The target is a SnoaL-like domain-containing protein.

Target sequence: MSLYAKIKAAEDSRDVDAYLACLHDDFVFVRHQSGTEVTKAEWAPTVTAMMESSALEISKQRCLYENDDIMIEHQFMKFADGTSEAVLVVNHIKDGKIIRVETGATPIK

Starting antibody Fv, numbered sequentially along each chain: VH: QVQLQQPGAELVKPGASVKLSCKASGYTFTKNWMNWVKQRPGQGLEWIGNVYPKFNLYNYNEKFKNKATLTVDTSSSTAYMQLSSLTSDDSAFYYCVRGWIIALDYWGQGTLVTVSA VL: EIVMTQAAPSVPVTPGESVSISCRSSKSLLSEFGFTYLNWFLQRPGQSPQLLIYRISNRFSGVPDRFSGSGSETAFTLRTSRVEAEDVGVYYCMQSLEVPYTFGSGTKLELK

Every structure here is computed, and every verdict on binding comes from prediction rather than measurement.

The first mutant combines VH I102L in CDR-H3 with VL G34N in CDR-L1. VH I102 rests on target A49, while VL G34 only grazes target F79, A80 and D81. Under these mutations, predicted affinity moves upward. The leucine covers target P45 and T46 as well as A49, and the asparagine packs against target F79 and hydrogen-bonds to T83. Either could explain the gain. Both carry forward into the parent, the best design so far, against which each new mutant is compared.

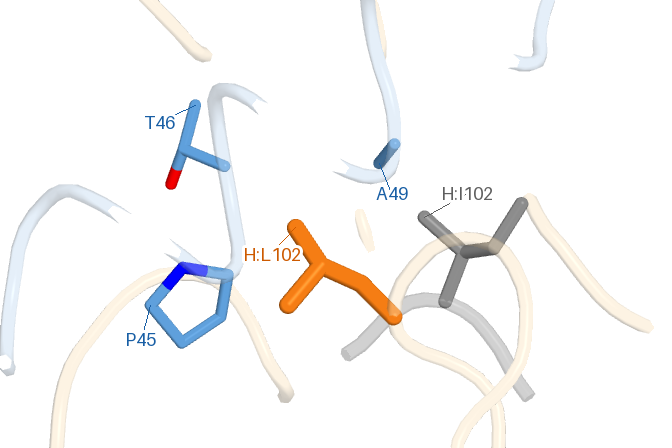
VH I102L beside target P45, T46 and A49, with the old side chain gray, the new one orange and target residues blue. In every panel, a dashed line is a polar contact in that particular model; a bond that most other predictions lack is treated as absent in the text.

Next come VH K31S and L57P. In the parent, VH K31 forms a salt bridge with target D17, and VH L57 lies against target K40. The computed binding verdict is much worse, and no reliable bound structure emerges. Serine cannot supply the positive charge, and proline may distort CDR-H2. The parent stays.

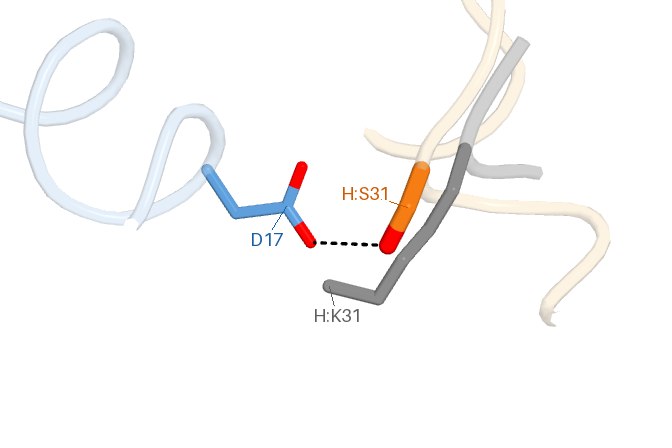
VH K31S near target D17.

VH Y52L is paired with VL F33L. The tyrosine hydrogen-bonds to target D17 and packs against L20, while the phenylalanine sits among target W43, T46, M50, L56 and M77. Predicted affinity for this pair is severely compromised. VH L52 merely brushes target L20, VL L33 keeps only M50, and VH W33 loses its hold on target T48. Leucine has no hydroxyl to offer target D17, a plausible cost, though the mutations are not tested separately.

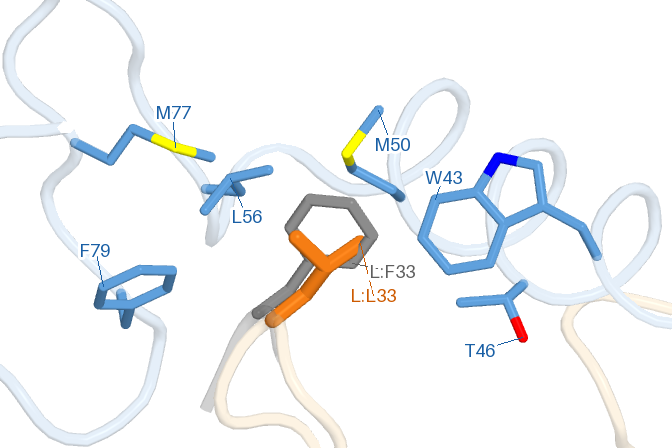
VL F33L among target W43, T46, M50, L56, M77 and F79.

VH Y52H and K54Q both alter CDR-H2 where it meets target D17, which takes a hydrogen bond from the tyrosine and a salt bridge from the lysine. Modelled affinity falls sharply, with no dependable placement on the target. Histidine has a shorter reach and glutamine is neutral, so the aspartate may lose both partners together.

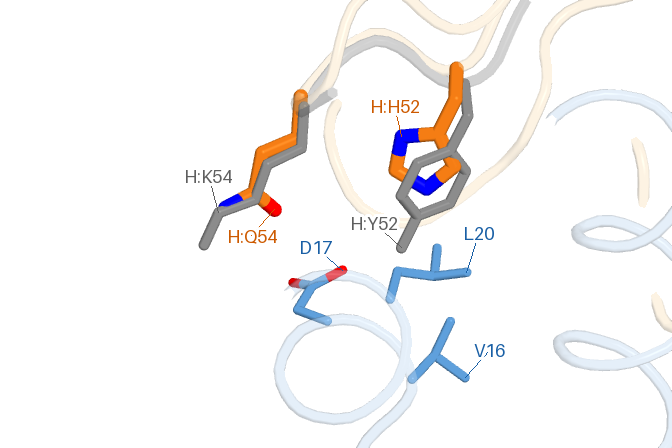
VH Y52H and K54Q overlaid on the parent's pose, near target V16, D17 and L20.

The next mutant carries VH N50Y, Y58W and N59R with VL V99I. VH N59 packs on target A41 and hydrogen-bonds to the backbone of A41 and E42. The others make glancing contacts: VH N50 with target P45, VH Y58 with A41, and VL V99 with E42. The predicted verdict is far worse. VH Y50 now packs on target P45 and bonds to the A41 backbone, while VH R59 bonds to target T39. The other replacements remain peripheral. The new bonds may not make up for those lost from VH N59 and between VH W33 and target T48.

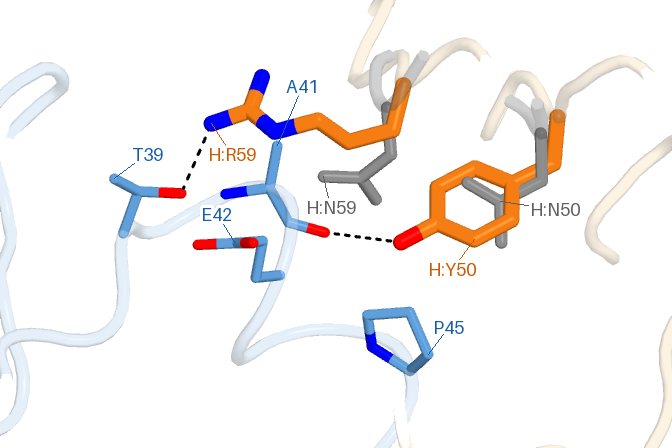
VH N59R and N50Y with target T39, A41, E42 and P45.

VH Y52K and L57F are tried with VL R55H and Y101W. VH Y52 engages target D17 and L20, VH L57 touches K40, VL R55 hydrogen-bonds to S53, and VL Y101 skims P45. Expected affinity is badly compromised. VH K52 forms a salt bridge with target D17, but VH K31 loses its own. VH F57 spreads over target L20, K40 and A44, VL H55 disengages, and VL W101 stays marginal. The added lysine may simply displace an existing charge partner while giving up the tyrosine ring.

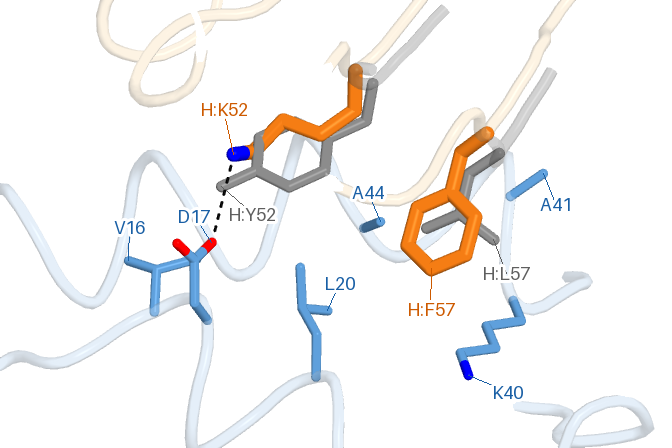
VH L57F and Y52K with target D17, L20, K40 and A44.

VH K54R and L102I are both conservative. The lysine pairs with target D17, and the leucine covers target P45, T46 and A49. Under these mutations, predicted affinity drops steeply. Arginine keeps the salt bridge, isoleucine loses target T46, and VL F33 slips off target L56. Leucine's branching may fit this helix better, but such modest contact changes do not explain so large a loss.

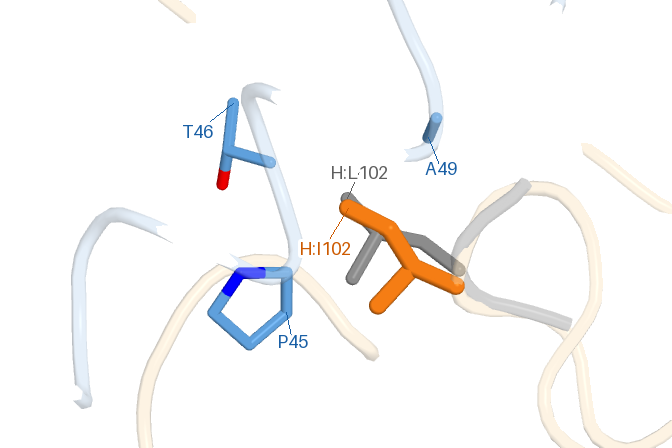
VH L102I against target P45, T46 and A49.

VL F35S and Y101T replace aromatic rings with small polar groups. VL F35 packs against target S53, A55 and L56, whereas VL Y101 only grazes target P45. Binding is computed to be much worse. Neither new residue keeps a stable contact. Serine probably leaves the hydrophobic patch uncovered, and losing the tyrosine could also disturb the pairing of VH and VL.

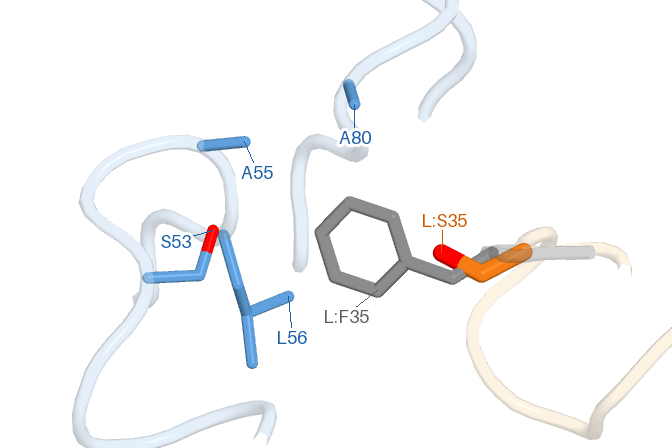
VL F35S near target S53, A55, L56 and A80.

VL F35L and Y101S revisit the same rings, one lying on target S53, A55 and L56 and the other at the edge of P45. Predicted affinity is compromised. VL L35 packs against target M50 and A55, while VL S101 makes no lasting contact. The loss is milder than in the previous mutant, which suggests that hydrophobic bulk at VL 35 helps, although position 101 differs too.

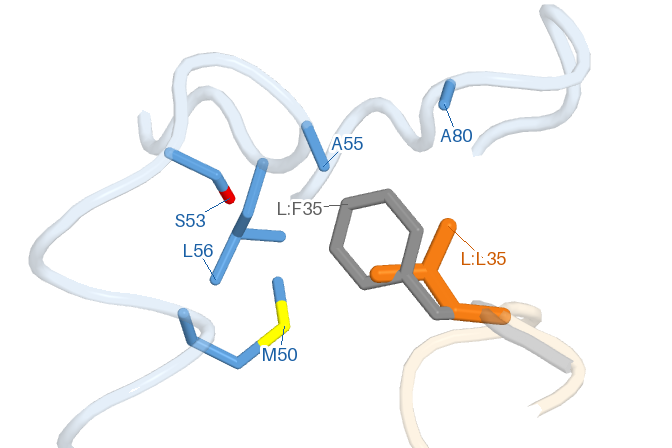
VL F35L near target M50, S53, A55 and L56.

VH L57T, N59D and L102F are combined with VL F33Y. The original VH residues contact target K40, the A41–E42 backbone and the P45–A49 stretch, respectively, and VL F33 occupies the site around target M50. Modelled affinity moves far downward, and no convincing complex forms. Aspartate cannot donate side-chain hydrogen bonds as asparagine does, and the added ring and hydroxyl may crowd their sites. No single cause can be separated out.

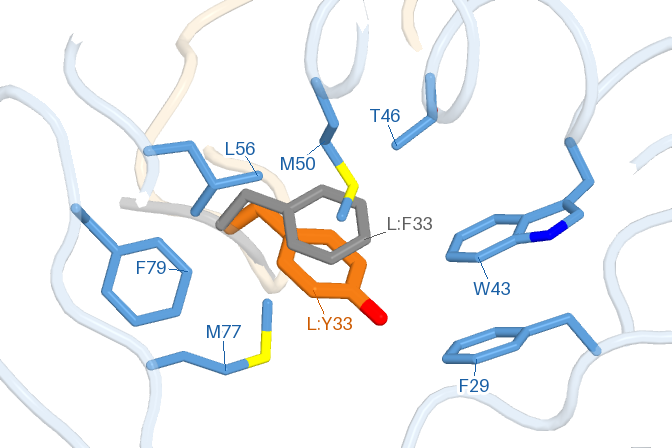
VL F33Y among target F29, W43, T46, M50, L56, M77 and F79.

VH W100V and L102Y both lie in CDR-H3. The tryptophan brushes target E52, and the leucine rests on target P45, T46 and A49. The predicted binding verdict is worse. Valine gains packing on target P45 and T48, but tyrosine finds no steady contact, and VL F33 loses target L56. A large polar ring seems a poor match for the helix face that leucine covers.

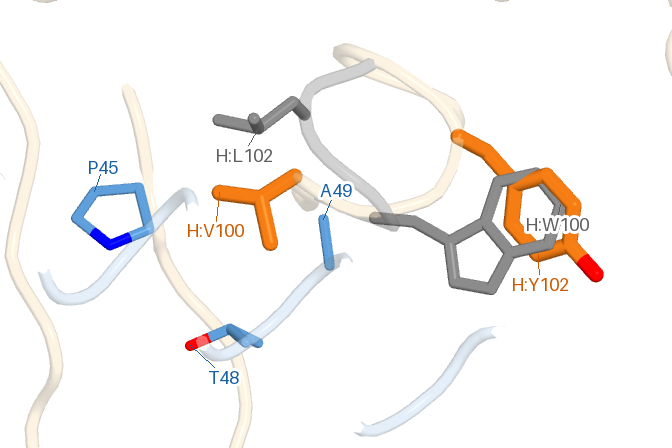
VH L102Y and W100V near target P45, T48 and A49, with the parent overlaid on the new pose.

VH Y52S and N59E come with VL N34D and Y37G. VH Y52 bonds to target D17 and VH N59 to the A41–E42 backbone. VL N34 contacts target F79 and T83, and VL Y37 packs on A49. Expected affinity is heavily compromised, with no trustworthy bound model. Removing the rings likely costs packing, while the new carboxylates may be repelled by target E42 and D81.

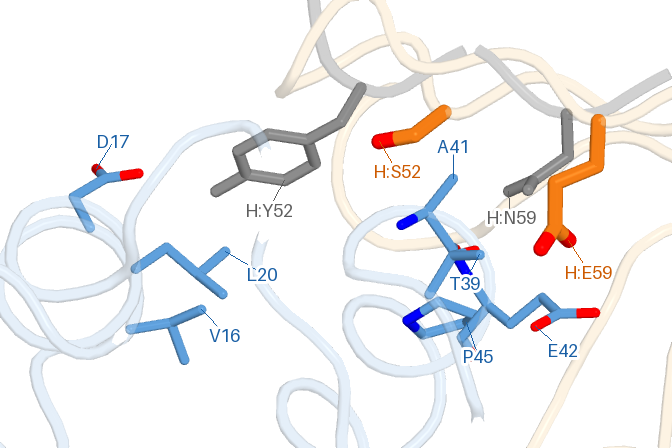
VH N59E and Y52S near target D17, L20, A41 and E42.

The next combination is VH W33F, F55H and I101V with VL N34P. VH W33 packs on target A44, P45 and T48 and hydrogen-bonds to T48. VH F55 covers target D17, L20 and A21, VH I101 touches A49, and VL N34 engages F79 and T83. Predicted affinity moves downward. VH F33 keeps target A44 and P45 but loses T48. VH H55 bonds to target D17 and keeps L20 but releases A21, and VH V101 retains A49. VL P34 keeps target F79 without the T83 bond. Reduced packing at VH 55 or a stiffened CDR-L1 could be responsible.

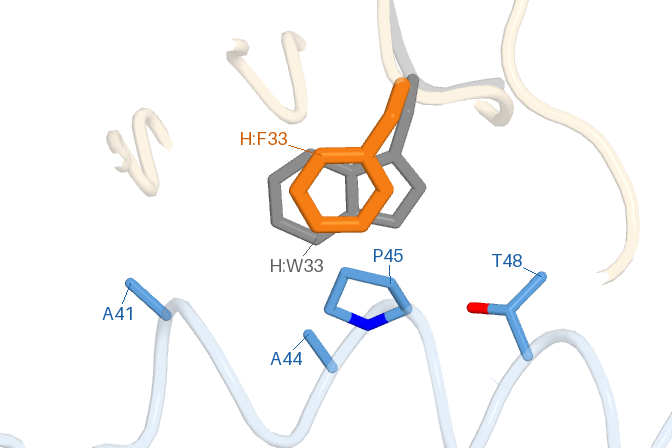
VH W33F beside target A41, A44, P45 and T48.

VH W33F and VL F33L return, now with VL T36L and L97F. In the parent, VH W33 holds target A44, P45 and T48, and VL F33 fills the site around M50. VL T36 has no stable target contact, and VL L97 skims target R31 and T46. The computed binding verdict is improved. VL F97 packs against target R31 and hydrogen-bonds to it through the backbone, and VL V99 gains a backbone bond to target E42. VH F33 keeps target A44 and P45, VL L33 touches T46, M50 and L56, and VL L36 stays off the target.

The CDR-L3 contacts may outweigh the losses, which include the T48 hydrogen bond on the target and the salt bridge from VH K54. Evidently neither original ring at position 33 is indispensable, which casts more suspicion on the mutations that accompanied those swaps earlier. All four mutations pass into the new parent.

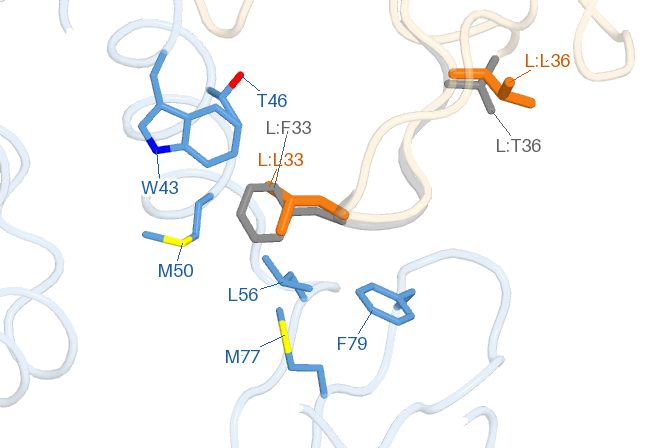
VL F33L and T36L, shown with target W43, T46, M50, L56, M77 and F79.

VH F55R, N59M and L102Y are joined by VL Y37Q. VH F55 covers target D17, L20 and A21, VH N59 bonds to the A41–E42 backbone, and VH L102 now rests on P45 and T46. VL Y37 lightly touches target T46 and A49. Predicted affinity is greatly compromised, and the binder finds no credible position. Methionine cannot reproduce the amide's bonds, arginine is probably ill suited to the nonpolar patch, and tyrosine at VH 102 again accompanies a loss.

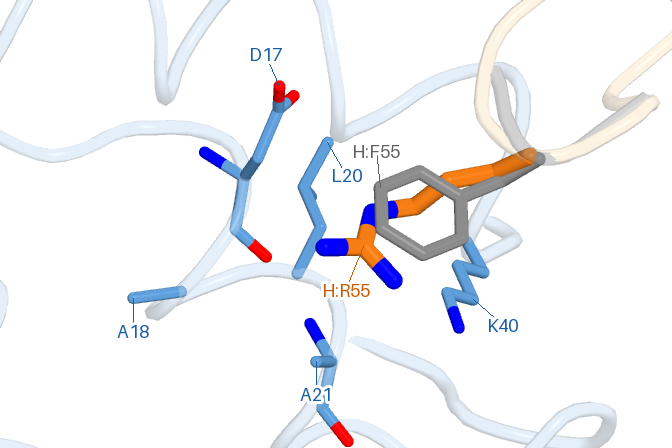
VH F55R overlaid on the parent's pose, near target D17, L20 and A21.

VH I101G is paired with VL R55T. The isoleucine packs on target A49 and E52, and the arginine now only brushes target S53. Under these mutations, predicted affinity moves upward. Glycine just skims target P45, T48 and A49, and threonine has no steady contact. Elsewhere, VH L102 regains target A49, VL N34 bonds to D81, and VL L33 trades T46 and L56 for M77. Removing bulk may let neighboring residues settle better, though neither mutation can be credited alone. Both are kept.

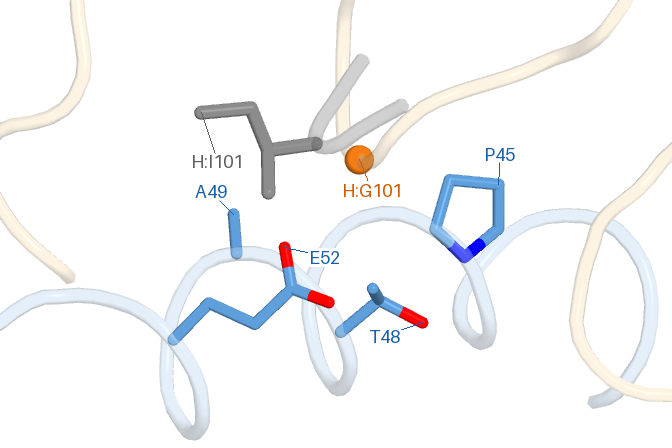
VH I101G near target P45, T48, A49 and E52.

This mutant is the best overall, with a confidently modelled interface and far better predicted binding than the start. It carries VH W33F, I101G and I102L, and VL F33L, G34N, T36L, R55T and L97F.

Final sequence: VH: QVQLQQPGAELVKPGASVKLSCKASGYTFTKNFMNWVKQRPGQGLEWIGNVYPKFNLYNYNEKFKNKATLTVDTSSSTAYMQLSSLTSDDSAFYYCVRGWGLALDYWGQGTLVTVSA VL: EIVMTQAAPSVPVTPGESVSISCRSSKSLLSELNFLYLNWFLQRPGQSPQLLIYTISNRFSGVPDRFSGSGSETAFTLRTSRVEAEDVGVYYCMQSFEVPYTFGSGTKLELK

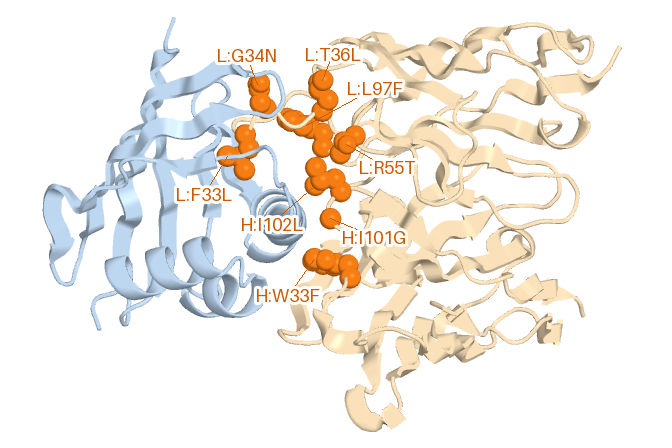
The final complex, with the target pale blue, the binder pale orange and side chains that differ from the start as orange spheres.

The predictions favor a binder that meets target D17 with a positive charge at VH 31 and a tyrosine hydroxyl at VH 52, while the rings of VH Y52 and F55 cover target L20. Along the target helix from K40 to M50, they favor leucine at VH 57 and 102, an aromatic ring at VH 33, and asparagine at VH 59 to bond with the backbone. Glycine is accommodated at VH 101.

In VL, the favored pattern is hydrophobic side chains at 33 and 35 around target M50, asparagine at 34 beside target F79 and D81, and tyrosine at 37 bonding to target T46. Target R31 takes a salt bridge from VL E32 and packing from VL F97, while the backbone of VL V99 bonds to target E42.

The changes to avoid are replacing VH Y52, F55, L57 or N59, putting aromatic rings at VH 102, and shrinking VL F35 or Y101. Each appears only in mutants predicted to bind worse, though always alongside other mutations, so these are patterns rather than isolated effects.